# Recognition of a Nucleotidyltransferase Family Protein by an Antibody Fv

The surface covered by the antibody lay on a nucleotidyltransferase family protein from Candidatus Manganitrophus noduliformans. It comprised strands bearing nonpolar side chains, the loops beside them and part of a helix, with charged groups scattered among them. All structures and outcomes described here came from computation, not from experiment.

Target sequence: MGFQERGSRGAFPVLDLYAELVQIIEALSKQKLPYALVGGIAVSLYTRPRATEDIDLLVREEDWSAIRSAMERLGYTVEANPMLLAQGRLLIRRLTKLSGEDFLVLDFLIPQTDEIASVLENRTRLSWQGRDLWIAAVQDLKRLKALRGSLQDKADIEALEGGGEG

Starting antibody: VH: EVQLLESGGGLVQPGGSLRLSCAVSGITISDYAMNWVRQAPGKGLEWIGIILDEENADYATWAKGRFTISRDNSKNTVYLQMNSLRAEDTAVYYCARDLYAISWDRILDLWGQGTLVTVSS VL: DIQMTQSPSSVSASVGDRVTITCQSSPSARVKKLSWYQQKPGKAPKLLIYETSSLQSGVPSRFSGSGSGTDFTLTISSLQPEDFATYYCGGTPLTDNSLTFGGGTKVEIK

Computed backbone of the complex, before any changes:
Amino acid sequence: MGFQERGSRGAFPVLDLYAELVQIIEALSKQKLPYALVGGIAVSLYTRPRATEDIDLLVREEDWSAIRSAMERLGYTVEANPMLLAQGRLLIRRLTKLSGEDFLVLDFLIPQTDEIASVLENRTRLSWQGRDLWIAAVQDLKRLKALRGSLQDKADIEALEGGGEG
Amino acid sequence: EVQLLESGGGLVQPGGSLRLSCAVSGITISDYAMNWVRQAPGKGLEWIGIILDEENADYATWAKGRFTISRDNSKNTVYLQMNSLRAEDTAVYYCARDLYAISWDRILDLWGQGTLVTVSS
Amino acid sequence: DIQMTQSPSSVSASVGDRVTITCQSSPSARVKKLSWYQQKPGKAPKLLIYETSSLQSGVPSRFSGSGSGTDFTLTISSLQPEDFATYYCGGTPLTDNSLTFGGGTKVEIK
Repeated sequence: MGFQERGSRGAFPVLDLYAELVQIIEALSKQKLPYALVGGIAVSLYTRPRATEDIDLLVREEDWSAIRSAMERLGYTVEANPMLLAQGRLLIRRLTKLSGEDFLVLDFLIPQTDEIASVLENRTRLSWQGRDLWIAAVQDLKRLKALRGSLQDKADIEALEGGGEG
Repeated sequence: EVQLLESGGGLVQPGGSLRLSCAVSGITISDYAMNWVRQAPGKGLEWIGIILDEENADYATWAKGRFTISRDNSKNTVYLQMNSLRAEDTAVYYCARDLYAISWDRILDLWGQGTLVTVSS
Repeated sequence: DIQMTQSPSSVSASVGDRVTITCQSSPSARVKKLSWYQQKPGKAPKLLIYETSSLQSGVPSRFSGSGSGTDFTLTISSLQPEDFATYYCGGTPLTDNSLTFGGGTKVEIK
């Protein structure tokens, strides 16, 4: 790409995490593709806002072809090889949108077991900015973060347990 | 204490095959992804691949087709099968634990001592 | 697979000096998070920093990491005699779960 770094930060649109989330959930809802918001944004909505860089969505494997096409129309055109994790229980499919030096990672968590698939069944609806936003239940968020167990994941679990929406 | 111990290195002729083992103690390897990395004498580190579970492995592009990673969770052991060996495969071979069971990024937090493979006529 | 260019290839410094090592991924491949490893002669590598800036347990606070995208930095704020080693960055691209190491930086005590 021919992006010039020197002092031209505004030469490409900066990606706004929440503006991208709005476009994504509207596209998925329009096609009746079920999802549950997970990861750092979901934690922020239940607790206190914190810095987060990615959008993480849990979806069904059977919907992937339609989801991928919808996200491609939104500019999420850089597709990573899928990765099977957690002893084969979780498939990750990653799409990335680029804008100059800026980028936004969109991770789709695709359950391979009924245990993890139940996150989608247990999702809750929030009225958010005049539209429905489907979000994983607090207990399921804790369960997913415990699978990884990073320092940030542990902090997120503690925040969810201290859990006033406050 | 967690230990990773590579074995099975030695001298092998070009075109030959060798299987390396990484015996693990102190943890249950079924909870972890495991990696192989090599280092030619006087050179830098080169990632070979990762085994995510008993059926799923990913490899560096150069290693595909010649190298196969497998694991036997009942023996707490990871293997590297190397075929069609060449002189440039001469290196110390390390096994290494990935820090997290679920992570996109490879983070190698625990390494074995390494085993030397020499490919020479 | 990506390319990681590590600079400098070697540095000669005195005890107490600030040492800065950089790692740059190829322009077409972004790395979200980076790790740094230390290797002493005859020994296996040791993880120093993961997720760009998090210190591994037991690593002294004089080590720090920063960066994003294609440009990453390891800093030793006050070089100690035990820091004589070769340092490697390791990165995973946005497009797969592979690992690529930089070419290494040998830190020598003057």

Residues prefixed H: or L: belong to the antibody's heavy or light chain, and unprefixed residues to the target. Numbering is sequential along each chain. Each trial was made on the best design so far, called the template, and compared with it.

## The strands and the neighbouring helix

In trial 1, L:T95S likely gave a far poorer binder than the template. L:Thr95, in CDR-L3, had shared a backbone hydrogen bond with Asn81, whereas the variant could not be placed reliably on the target. Serine offers the same backbone groups, so that contact did not explain the result.

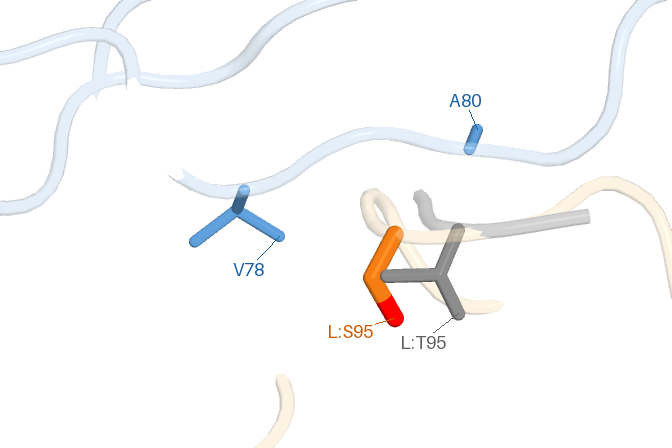
L:T95S is shown near Val78 and Ala80, with the old side chain gray, the new one orange and the target's residues blue. Each close-up shows one of several predicted models, with close polar atoms joined by dashes; the text counts only contacts that most of the models share.

After H:Y100F and H:I102W in trial 2, the predicted affinity was about the same, and the template was retained. In CDR-H3, H:Phe100 kept the tyrosine's contact with Ser150 but lost Arg148. H:Trp102 lay against Leu85 and Leu147, as the isoleucine had, and exchanged Ala86 for Arg148. The changes may have offset each other.

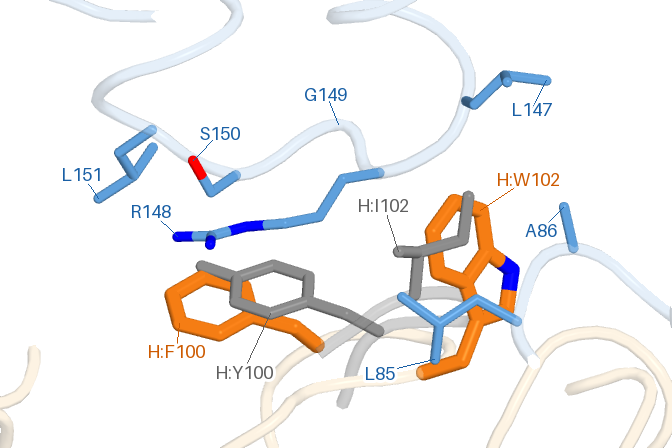
H:I102W and H:Y100F are shown with Leu85, Ala86, Leu147, Arg148 and Ser150.

Relative to the template, H:D53N, H:A101L, H:I102V and H:W104H in trial 3 were predicted to make a much poorer binder. No dependable complex emerged. H:Asp53 and H:Ala101 had only grazed the target, but H:Ile102 had rested on Leu85, Ala86 and Leu147, and H:Trp104 on Ala80, Met83 and Arg94. Shrinking both side chains plausibly removed nonpolar packing, although no replacement was tested alone.

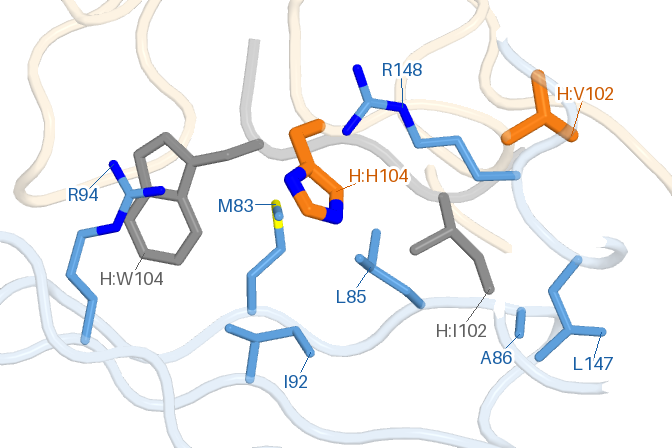
H:W104H and H:I102V are laid onto the template's pose beside Met83, Leu85, Arg94 and Leu147.

With H:E55I and H:I102W in trial 4, recognition of the target was expected to improve, and the variant became the template. H:Trp102 kept Leu85 and reached Ile92 and Arg148 in place of Ala86 and Leu147, its broad ring spanning strand and helix. Neither H:Glu55 nor H:Ile55, in CDR-H2, made a lasting contact. Since the same tryptophan had brought no net gain alongside H:Y100F, it could not be given sole credit.

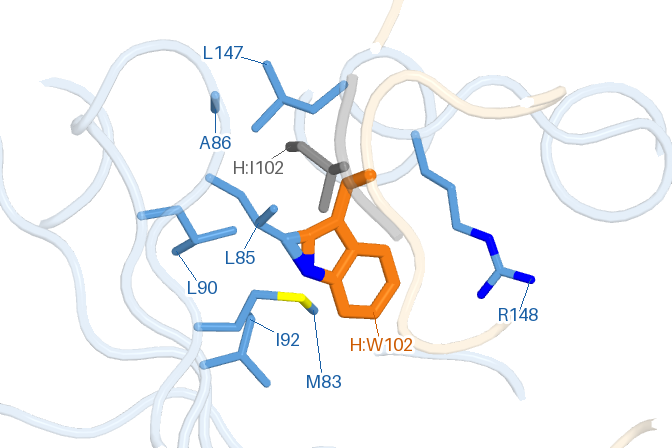
H:I102W is shown among Leu85, Ala86, Ile92, Leu147 and Arg148.

## The Gln87 loop and the acidic patch

In trial 5, H:N56D with H:A101P was likely on par with the template and was not kept. H:Asp56 preserved the asparagine's packing against Leu84 and added a hydrogen bond to the Gly88 backbone. Nearby, H:Asp53 bonded to the Gln87 backbone, H:Ile55 met Gln87 and H:Leu52 met Met83. H:Pro101, like the alanine, hardly reached the helix. Why the added contacts brought no benefit was unclear.

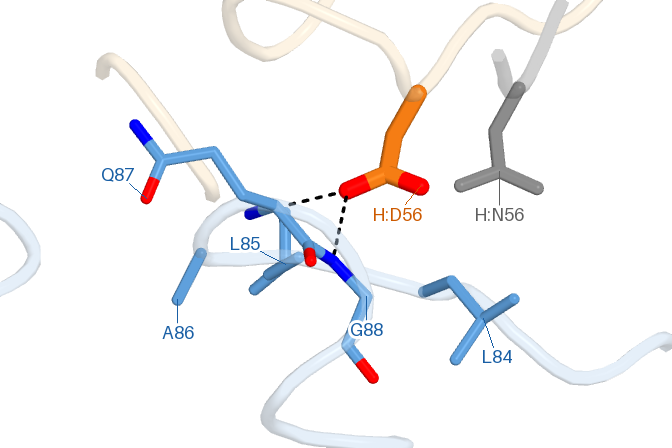
H:N56D is shown beside the target segment from Leu84 to Gly88.

After H:L52Y, H:N56D, L:R30H and L:K32R in trial 6, the computed affinity was higher, and all four entered the template. H:Tyr52 settled against Met83 and Leu85, which the leucine had merely brushed. H:Asp56 extended its packing from Leu84 to Leu85 and Gln87 and bonded to the backbone of Gln87 and Gly88, while H:Asp53 bonded to that of Ala86 and Gln87. Carboxylates are good partners for a loop's exposed NH groups.

In CDR-L1, L:His30 traded the arginine's hydrogen bond to the Gly100 backbone for packing against Leu98 and Phe103. L:Arg32, with its wider charged group, formed salt bridges with Glu53 and Asp54, where the lysine had reached only Asp54, though it remained near the like-charged Arg94. The bond between L:Thr95 and Asn81 was lost. The gain could be assigned only to the whole set.

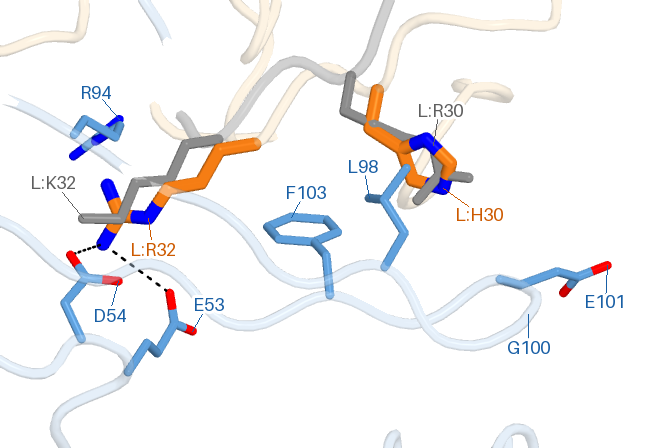
L:K32R and L:R30H are shown with Glu53, Asp54, Arg94, Leu98, Gly100 and Phe103.

Relative to the template, H:D53L and H:Y100V in trial 7 made a far poorer predicted binder, with no well-defined position on the target. Leucine could not supply the side-chain hydrogen bonds that H:Asp53 had made to the Gln87 loop, and valine may have been too short to replace H:Tyr100 against Ser150. Either loss could have contributed.

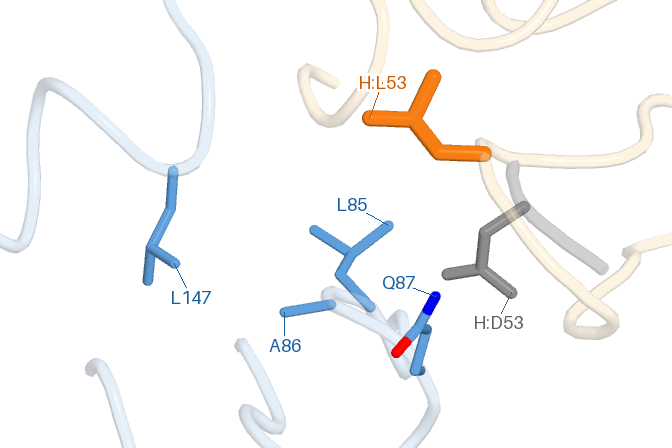
H:D53L is laid onto the template's pose near Leu85, Ala86, Gln87 and Leu147.

## The Met83 face and its borders

With H:W104F and L:T95S in trial 8, recognition was predicted to improve, and both were carried forward. H:Phe104 covered Ala80, Met83, Ile92 and Arg94 as the tryptophan had, but gave up a hydrogen bond to Asp107, suggesting that the packing mattered more. H:Trp102 shifted from Ile92 to Leu90 and Leu147, and L:Asn97 came to rest on Asn81. L:Ser95, like the threonine, only skimmed the region around Ala80. A replacement that had been very costly in trial 1 was thus tolerated in a different setting.

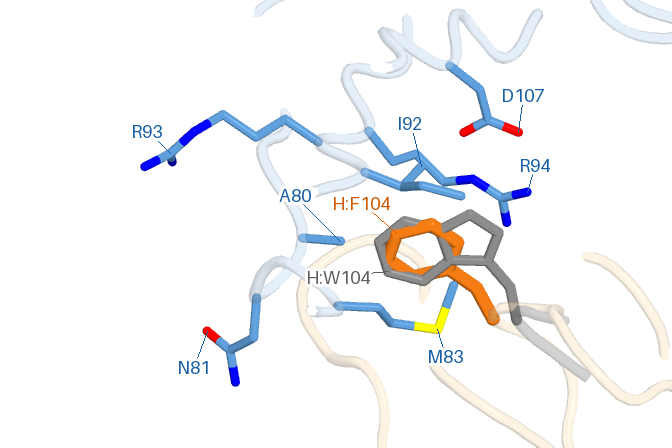
H:W104F is shown against Ala80, Met83, Ile92, Arg94 and Asp107.

In trial 9, H:D53N with L:L94H likely produced a much poorer binder than the template. L:His94 added Leu98 and Phe103 to the leucine's contact with Thr96. H:Asn53, however, bonded to the backbone of Leu84 instead of Ala86 and Gln87, and its neighbours lost packing against Leu85 and Gln87. A loosened CDR-H2 may have outweighed the new light-chain contacts.

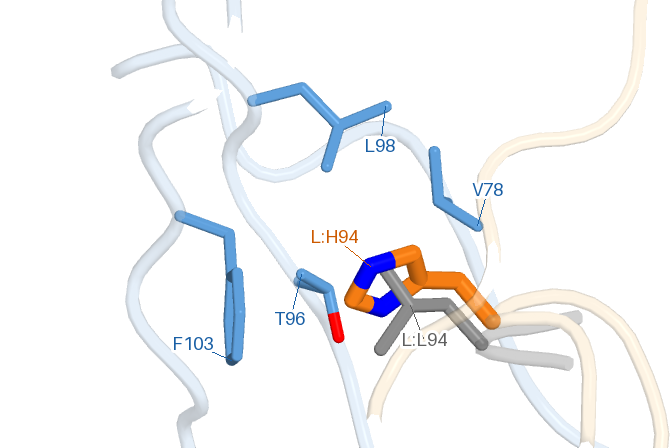
L:L94H is shown with Val78, Thr96, Leu98 and Phe103.

After H:E54D, H:D56E, H:S103H and H:F104L in trial 10, the modelled affinity was far lower, and the binding geometry was uncertain. H:Glu54 and H:Ser103 had been marginal, near Gln87 and Met83 respectively. The longer H:Glu56 may have misplaced the carboxylate that held the loop backbone, and H:Leu104 lacked the flat ring that had covered the strands, but the effects could not be separated.

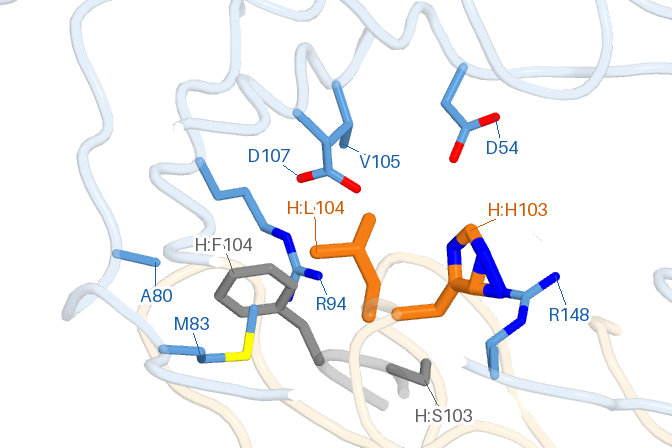
H:F104L and H:S103H are shown near Ala80, Met83, Arg94 and Asp107.

Relative to the template, H:D53Q, H:I55V, H:F104I and L:S95G in trial 11 were expected to make a much weaker binder. H:Gln53 still touched Gln87 but lacked the aspartate's hydrogen bonds, H:Val55 fell away from Gln87, and H:Asp56 lost much of its hold. H:Ile104 kept Met83, Ile92 and Arg94 but not Ala80, while L:Gly95 remained peripheral. New packing elsewhere, including H:Trp102 on Ile92, apparently did not compensate.

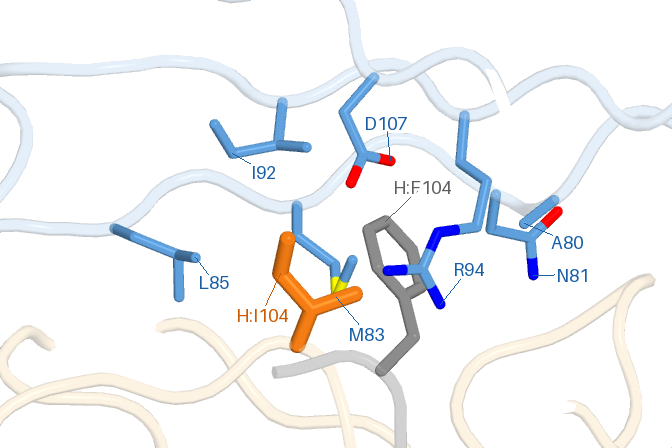
H:F104I is shown among Ala80, Met83, Ile92 and Arg94.

## Around Pro82 and Arg94

With H:D58M, H:F104G, L:D96G and L:N97G in trial 12, recognition was predicted to deteriorate sharply, and no trustworthy arrangement was found. The glycines removed side chains that had been engaged: H:Phe104 on the strands, L:Asp96 in a hydrogen bond to Asn81, and L:Asn97 in bonds to the backbone of Asn81 and Pro82. They may also have made both CDR3 loops more flexible. H:Asp58 had scarcely touched Pro82 and Met83.

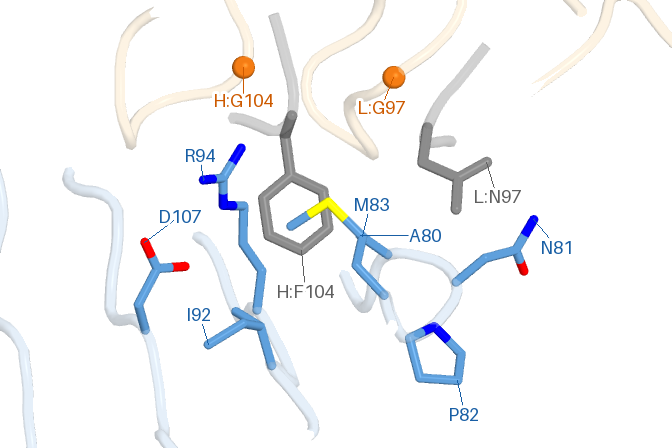
H:F104G and L:N97G are shown with Ala80, Asn81, Pro82, Met83 and Arg94.

In trial 13, H:D56N with H:D58Y likely gave a far poorer binder than the template. H:Tyr58 gained a hydrogen bond to the Pro82 backbone, but H:Asn56 kept only Leu84, losing Leu85 and the bonds to Gln87 and Gly88. H:Asp53 also released Ala86, and Asn81 bonded to L:Ser95 in place of L:Asp96. Asparagine swaps an acceptor oxygen for a donor group, which may have suited the loop less well here, though the tyrosine could have shared the responsibility.

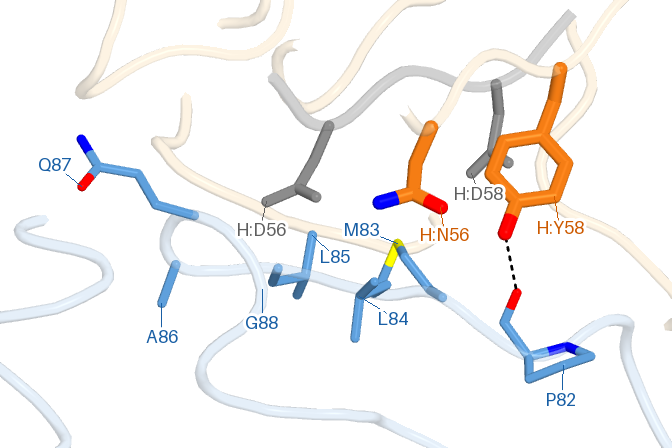
H:D56N and H:D58Y are shown along the target segment from Pro82 to Gly88.

After H:R106K in trial 14, the predicted affinity was higher, and the replacement was kept. H:Arg106, in CDR-H3, had only brushed Met83, and the lysine made no persistent contact, so the benefit was probably indirect. The adjacent H:Asp105 gained a salt bridge with Arg94 and the framework residue L:Ser68 a hydrogen bond to Glu101, while L:Lys33 lost its salt bridge with Glu53.

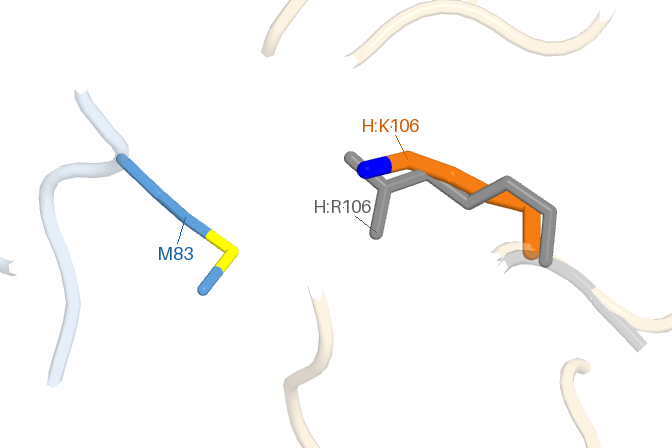
H:R106K is shown beside Met83.

## The interface as a whole

The best design carried H:L52Y, H:E55I, H:N56D, H:I102W, H:W104F, H:R106K, L:R30H, L:K32R and L:T95S. It was predicted to bind far better than the starting antibody, through a confidently modelled interface.

Final sequence: VH: EVQLLESGGGLVQPGGSLRLSCAVSGITISDYAMNWVRQAPGKGLEWIGIIYDEIDADYATWAKGRFTISRDNSKNTVYLQMNSLRAEDTAVYYCARDLYAWSFDKILDLWGQGTLVTVSS VL: DIQMTQSPSSVSASVGDRVTITCQSSPSAHVRKLSWYQQKPGKAPKLLIYETSSLQSGVPSRFSGSGSGTDFTLTISSLQPEDFATYYCGGTPLSDNSLTFGGGTKVEIK

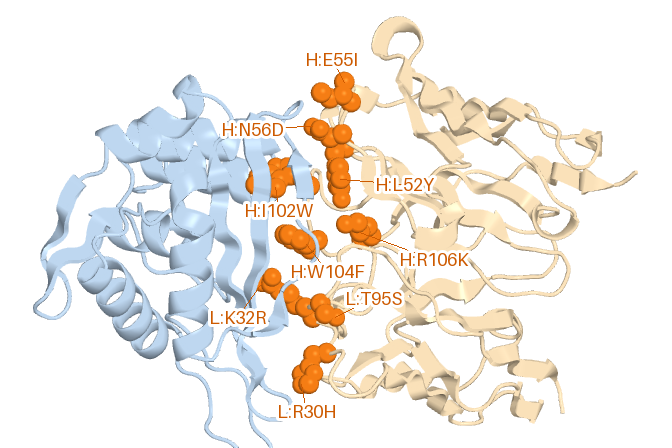
The final complex is shown with the target pale blue, the antibody pale orange and the side chains that differ from the start as orange spheres.

The predictions favored short carboxylates, H:Asp53 and H:Asp56, against the backbone from Ala86 to Gly88, and aromatic rings over the nonpolar surface: H:Tyr52 on Met83 and Leu85, H:Trp102 between Leu85 and Arg148, and H:Phe104 on Ala80, Met83, Ile92 and Arg94. Around this core they favored complementary charges, with L:Arg32 facing Glu53 and Asp54, and H:Asp105 facing Arg94 when H:Lys106 stood beside it. L:His30 on Leu98, L:Leu94 on Thr96 and Phe103, and the amide of L:Asn97 at Asn81 and Pro82 extended the interface.

The predictions disfavored designs that neutralized or lengthened either CDR-H2 anchoring aspartate, exchanged the ring at H:104 for histidine, an aliphatic side chain or glycine, or stripped the polar side chains from CDR-L3. Those changes always came with others, so the part played by each remained an inference.